# Reshaping a nanobody against a Gimesia DUF4279 protein

A surface that mixes oily and charged side chains poses a chemical problem: a binder must cover the nonpolar patches while repaying every polar group it strips of water. Here that surface belonged to a DUF4279 domain-containing protein from Gimesia, possibly a single domain of it, and the binder was a 124-residue nanobody.

Target sequence: MSTTNWCEIYVDGNISCQALAEEVIAITNAKNAHSYNGRRWEVSTTVLSIDVERNQNQKYSSIWSRISAWWRNEKVADDEFLFYPLVISAEPNHESVYKEYKDLIAQIIQRIKCLGLRFALVADFEVE

Starting nanobody: QVQLVESGGGSVQAGGSLRLSCAASGSVSLSGLAAWFRQAPGKGREGVAVIFKGTYYADAVKGRFTISQDNAKNTLYLQMNSLKPEDTAMYYCAAPRGGSVVIDLLGEGGYAYWGQGTQVTVSS

The predicted pose of the binder on its target:
């Protein structure tokens, strides 16, 4: 099966999950948004579906992982973004809206940059 | 200096198998997002397999290749089974840098660290 043009944006900085979700709602002009106790926001439009939520990953979840890293004299990993506290997960609703979808993702990234937040975008499509 | 070093390439007959390895040194971790790419003569470099929370494969290799990692050894693997002549290429290990990045999983975008490559040649 070919790709679905999904993406995940990992976000770090002085921003709450709610505040980030409000930025997404404003950019997408979404009329359907639900909050799950402030920990997860589901945002829907005719173009895309987005989740804005707290990241559940743990960097060094066991003492053995930390001991192993210490023995190898490892520094902070280049994949540090996987542990950023917030994640935006997005996918387009239909093939016919891929251009609009990609344009909205680019606007969200631009807003994150304007807010001075660190981020990493992981996507199965090229973002301009 | 960060270095990625591929090994395990070689010549094999069609239908055969090879296992590629990629070892990282310096500050690069292969325990998160990491990938294998390949480049056939006269062609662009294309994504083969990516490990990121799960695994992602180019259509041409699905079911035949398996990407895996050994976090304790900071090593990435590519098990290549049922090899075909069209798999002949230089194979590269790749990893992103940290911080603000844009990563195109099966495209070259976002991968900052690359090895020198290991040659795989599949004959009929």
């Amino acid at each position: 099966m070919s790709t679905t043009n999904w993406c995940e944006i990992y976000v770090d900085g002085n921003i709450s999950c709610q505040a980030l979700a409000e930025e997404v709602i404003a950019i997408t002009n979404a009329k359907n948004a639900h909050s799950y106790n402030g920990r997860r926001w589901e945002v829907s439009t005719t173009v895309l579906s987005i989740d804005v939520e707290r990241n559940q990953n743990q960097k060094y979840s066991s003492i053995w992982s930390r001991i192993s890293a210490w023995w190898r004299n490892e520094k902070v990993a280049d994949d540090e973004f996987l542990f950023y506290p917030l994640v935006i997960s997005a996918e387009p609703n239909h093939e016919s809206v891929y251009k609009e979808y990609k344009d909205l993702i680019a606007q969200i990234i631009q807003r994150i940059k304007c807010l001075g937040l660190r981020f990493a975008l992981v996507a199965d499509f090229e973002v301009e | 200096q960060v270095q990625l070093v591929e090994s395990g390439g070689g010549s094999v007959q069609a239908g055969g198998s090879l296992r590629l390895s990629c070892a990282a040194s310096g500050s690069v971790s292969l325990s998160g997002l990491a990938a294998w790419f390949r480049q056939a003569p006269g062609k662009g470099r294309e994504g083969v397999a990516v490990i990121f929370k799960g695994t992602y494969y180019a259509d041409a290799v699905k079911g035949r290749f398996t990407i895996s990692q050994d976090n304790a050894k900071n090593t990435l693997y590519l098990q290549m089974n049922s090899l075909k002549p069209e798999d002949t290429a230089m194979y590269y290990c790749a990893a992103p840098r940290g911080g603000s990045v844009v990563i195109d999983l099966l495209g070259e975008g976002g991968y900052a660290y690359w090895g020198q490559g290991t040659q795989v040649t599949v004959s009929s």

All structures and changes in binding were computed, not measured. Numbering is sequential along each chain and follows no antibody scheme. Each variant was compared with its parent, the best design so far. The starting nanobody could not be placed reliably on the target.

## F to D at position 52

Replacing F with D at position 52, in CDR2, made the predicted interaction weaker. Neither design had a trustworthy pose, so contacts could not explain the difference. The parent kept F52.

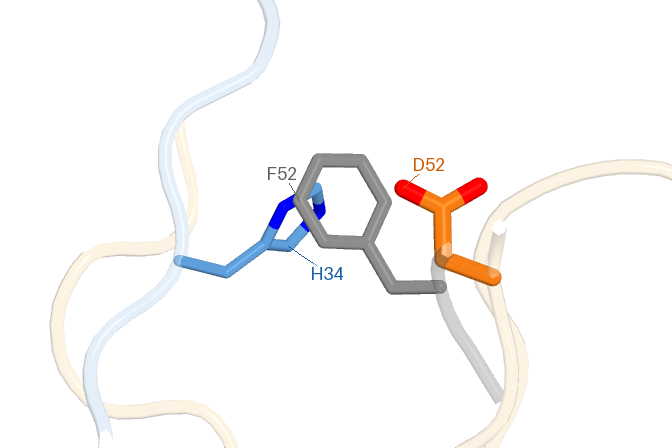
F to D at position 52 near target H34, with the old binder laid onto the new pose, the old side chain gray, the new one orange and target residues blue. Only one of the repeated predictions is pictured each time, with dashes for its possible hydrogen bonds; some don't hold up in repeat predictions, and the text doesn't count them.

## S to D at position 100

S to D at position 100, in CDR3, was predicted to benefit binding. A credible pose emerged, with D100 lying against target F119 and hydrogen-bonding to its backbone. A carboxylate is a strong hydrogen-bond acceptor, which may have anchored the loop to this strand. This variant became the parent.

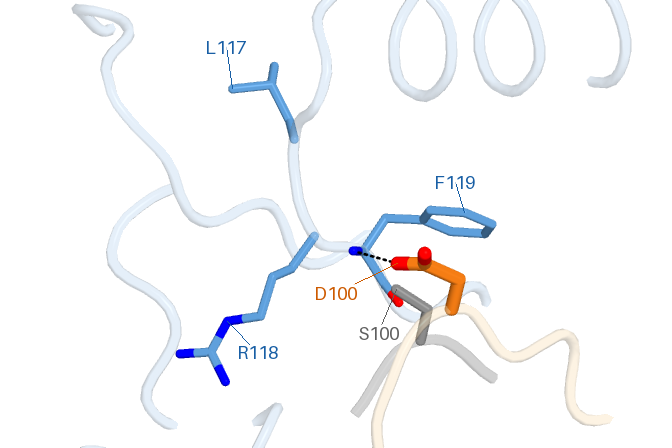
S to D at position 100, with target L117, R118 and F119.

## K to G at position 53 and D to Y at position 104

K to G at position 53 (CDR2) with D to Y at position 104 (CDR3) appeared to compromise modelled binding severely. In the parent, K53 formed a salt bridge with target E8 and a hydrogen bond with Y10, while D104 only grazed target A123, F125 and E126. The variant had no dependable pose. Glycine cannot supply lysine's contacts, but this pair alone could not apportion blame. Both replacements were dropped.

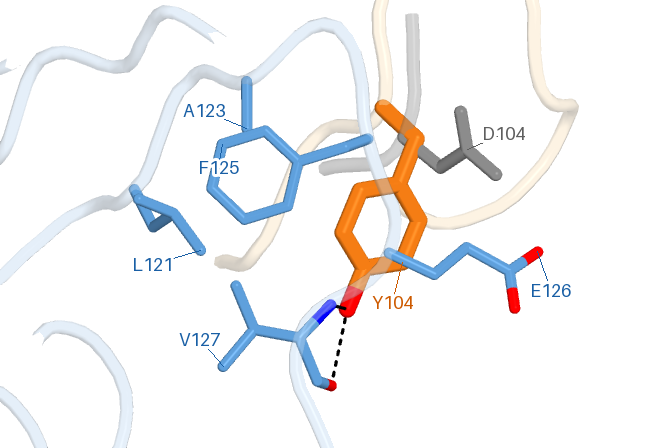
D to Y at position 104, with target A123, F125 and E126.

## V to G at position 101

With V to G at position 101, in CDR3, the predicted interaction was weakened. V101 had rested on target A120 and paired its backbone with L121; with glycine, the pose became uncertain. Valine favors extended strands, so flexible glycine may have loosened that pairing. V101 stayed.

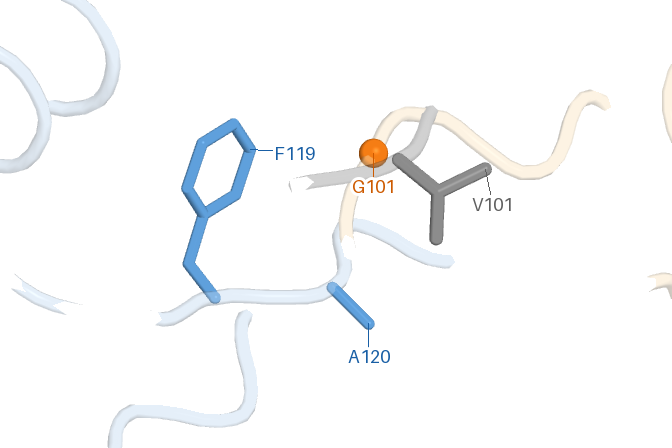
V to G at position 101, with target F119 and A120.

## D to Y at position 104 and L to W at position 106

Predicted affinity after two CDR3 replacements, D to Y at position 104 and L to W at position 106, turned out much higher. Y104 lay across target D124, F125 and E126, plausibly helping by putting a broad ring where a negative charge had faced acidic neighbors. W106 reached target M1, whereas leucine had lacked a consistent partner.

Binder S29 and G98 also gained hydrogen bonds to target D79 and D78, respectively, although some nonpolar packing was lost elsewhere. The credit belonged to the pair, and both entered the parent. In hindsight, glycine at position 53 became the likelier culprit in the earlier double variant.

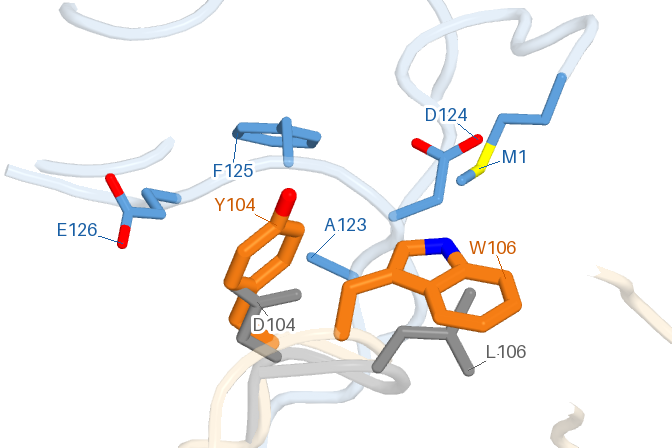
D to Y at position 104 and L to W at position 106, with target M1, D124, F125 and E126.

## D to V at position 100 and Y to G at position 104

Introduced together into CDR3, D to V at position 100 and Y to G at position 104 greatly impaired predicted binding. D100 had hydrogen-bonded to target Y84 and the F119 backbone while lying against R118, and Y104 had covered target D124 through E126. With both side chains replaced, no reliable pose remained. Either loss could have mattered, and the parent was retained.

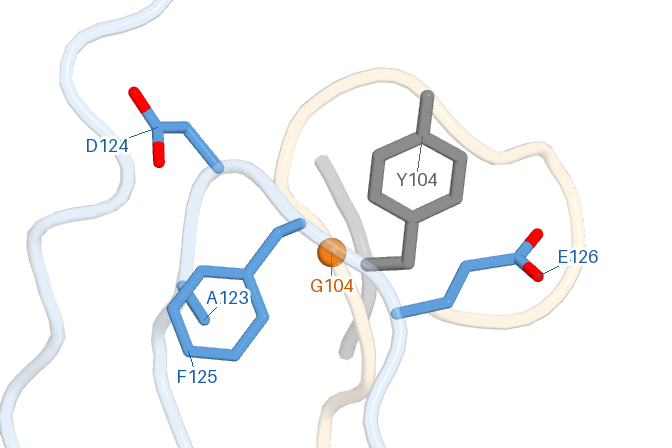
Y to G at position 104, with target D124, F125 and E126.

## S to Y at position 27 and P to W at position 96

S to Y at position 27 (CDR1) plus P to W at position 96 (CDR3) made the computed interaction far weaker. S27 had hydrogen-bonded to target D78, whereas tyrosine merely brushed V76. W96 settled against target D79 and F81, where proline had lightly touched D78 and F81, but the hydrogen bonds from binder S29 and G98 vanished. Added bulk may have disturbed the polar fit to this acidic loop. Neither replacement was kept.

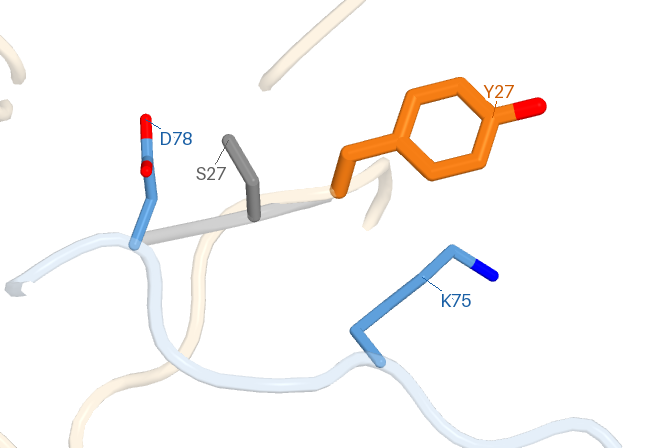
S to Y at position 27, with target K75 and D78.

## D to M at position 100

D to M at position 100, in CDR3, was predicted to be detrimental. Methionine only skimmed target A120, giving up aspartate's hydrogen bonds to Y84 and F119 and its contact with R118. This single replacement suggested that a nonpolar chain could not stand in for the carboxylate. D100 stayed.

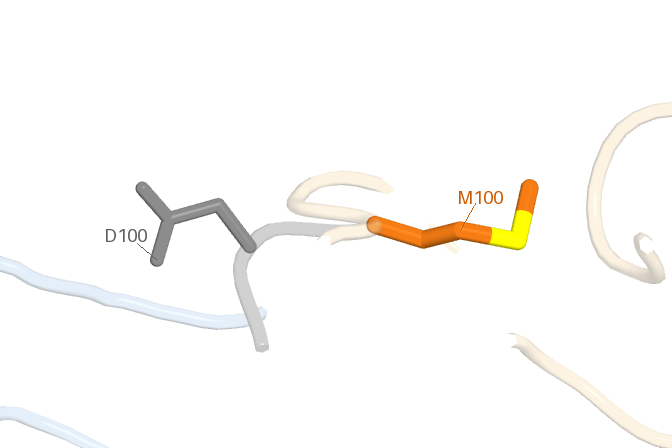
D to M at position 100, with the old binder laid onto the new pose and no target residue close enough to draw.

## I to M at position 103

I to M at position 103, in CDR3, appeared to reduce modelled binding. Methionine preserved the backbone hydrogen bonds to target L121 and A123 and the packing against V122, but lost F81. Isoleucine's branched shape may have suited this nonpolar patch better, and it was retained.

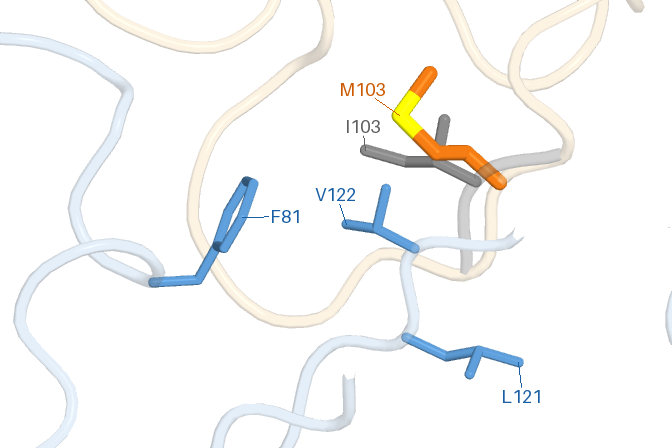
I to M at position 103, with target F81, L121 and V122.

## G to M at position 32

With G to M at position 32, in CDR1, the predicted interaction was essentially preserved. Glycine had scarcely reached target D79 and L82, while methionine pressed against E80, F81 and L82. However, binder S29 and G98 lost their hydrogen bonds to the acidic loop, possibly cancelling the gain. The parent was unchanged.

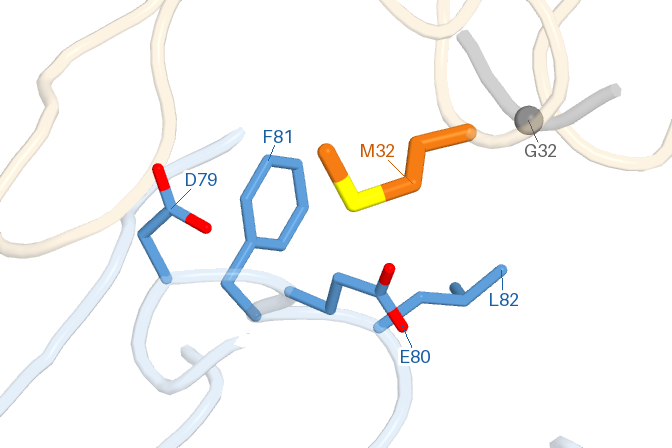
G to M at position 32, with target D79, E80, F81 and L82.

## D to W at position 100

Computed affinity following D to W at position 100, in CDR3, turned out much lower. Like methionine, tryptophan made only glancing contact with target A120 and forfeited aspartate's hydrogen bonds. Binder S29 also lost its bond to target D79. Size was apparently no substitute for a well-placed acceptor, and D100 remained.

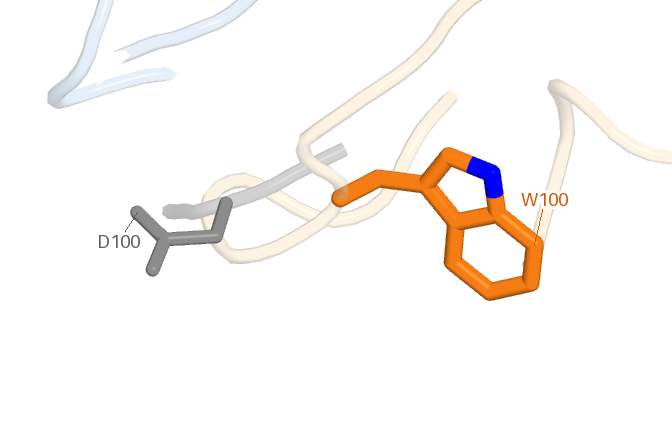
D to W at position 100, with the old binder laid onto the new pose and no target residue within drawing range.

## V to M at position 102

V to M at position 102, in CDR3, improved predicted binding. Methionine kept valine's contacts with target F119 and L121 and also reached V127. Its longer, flexible chain probably filled this hydrophobic patch more completely. This variant became the parent.

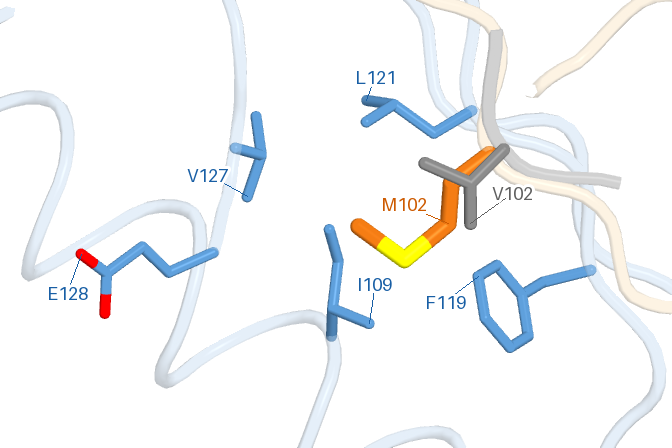
V to M at position 102, with target F119, L121 and V127.

## Y to S at position 104

Y to S at position 104, in CDR3, made the modelled interaction weaker. Serine hydrogen-bonded to the backbone of target F125 and V127 but surrendered tyrosine's packing across D124 through E126. Broad coverage seemed worth more here than those bonds, so Y104 stayed.

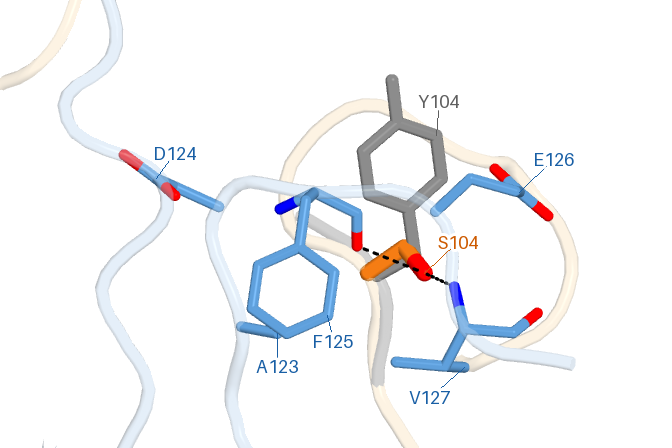
Y to S at position 104, with target D124, F125, E126 and V127.

## K to Y at position 53 and Y to F at position 57

Two CDR2 replacements, K to Y at position 53 and Y to F at position 57, were predicted to be highly detrimental. Y53 exchanged lysine's links to target E8 and Y10 for a hydrogen bond to target N57 and packing against N57 and L82. Binder position 57 lost only a faint contact with target M1. The missing salt bridge was the likelier cause, though it was not tested alone. Both were discarded.

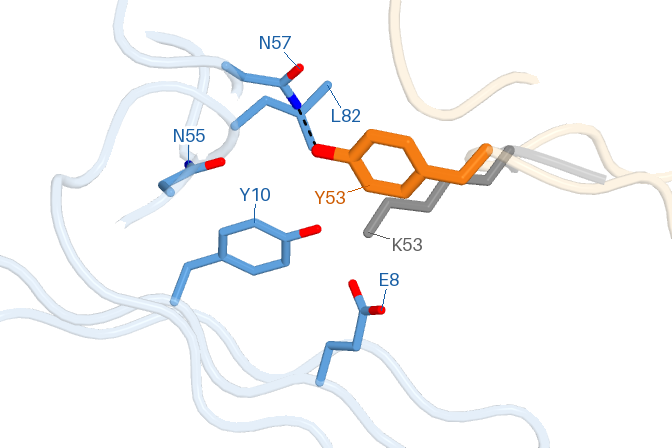
K to Y at position 53, with target E8, Y10, N57 and L82.

## V to H at position 28

V to H at position 28, in CDR1, appeared roughly neutral in the predictions. Valine had grazed target D78 and histidine grazed D79, suggesting a peripheral position. The parent kept V28.

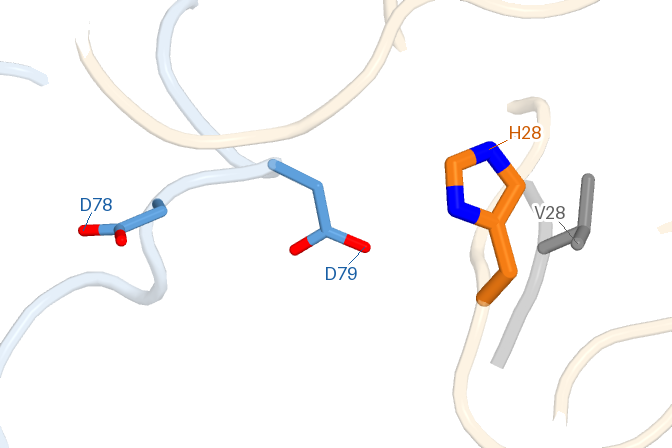
V to H at position 28, with target D78 and D79.

## Y to T at position 56 and I to L at position 103

With Y to T at position 56 (CDR2) and I to L at position 103 (CDR3), the computed interaction was largely preserved. Threonine lost tyrosine's contact with target W6. Leucine kept the backbone bonds to target L121 and A123 but no longer packed against F81 or V122, while binder L105 gained contact with target A123. The contacts did not readily explain this tolerance. Neither replacement was adopted.

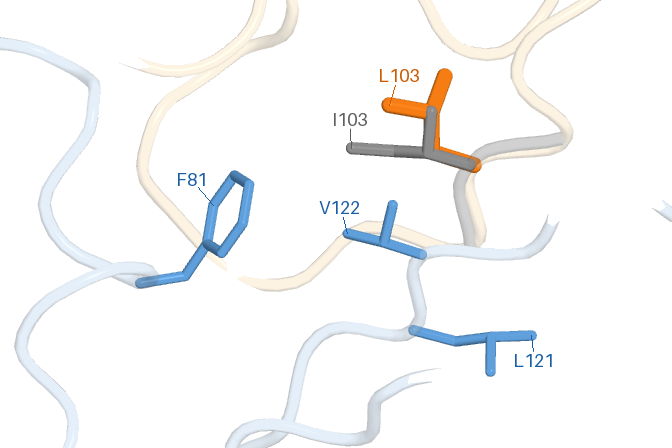
I to L at position 103, with target F81, L121 and V122.

## The resulting design

The best design carried S to D at position 100, V to M at 102, D to Y at 104 and L to W at 106. It had a confidently modelled interface and was predicted to bind far better than the starting nanobody.

Final nanobody: QVQLVESGGGSVQAGGSLRLSCAASGSVSLSGLAAWFRQAPGKGREGVAVIFKGTYYADAVKGRFTISQDNAKNTLYLQMNSLKPEDTAMYYCAAPRGGDVMIYLWGEGGYAYWGQGTQVTVSS

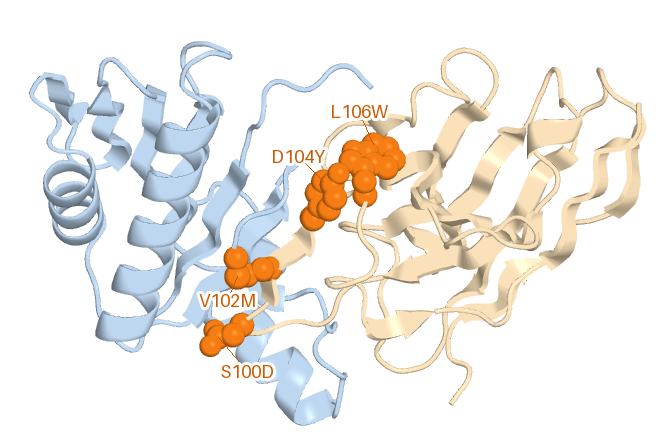
The whole final complex, with the target pale blue, the binder pale orange and side chains differing from the start as orange spheres.

## What this target wants

The predictions favored a CDR3 running along the target strand from F119 to A123, with binder V101, I103 and L105 pairing backbone to backbone. Position 100 favored a small acidic hydrogen-bond acceptor, 101 a strand-forming valine, 102 a long nonpolar chain, and 103 a branched one. Position 104 favored an aromatic ring, while tryptophan at 106 was supported only in combination with it.

In CDR2, the models favored keeping aromatic F52, which sat against target W6, Y10, L82 and V122, and positively charged K53 opposite target E8. They argued against glycine at 101, nonpolar bulk at 100, a small side chain at 104, and paired large aromatics at 27 and 96 beside the target's acidic loop. Extra packing brought no predicted gain where it displaced hydrogen bonds.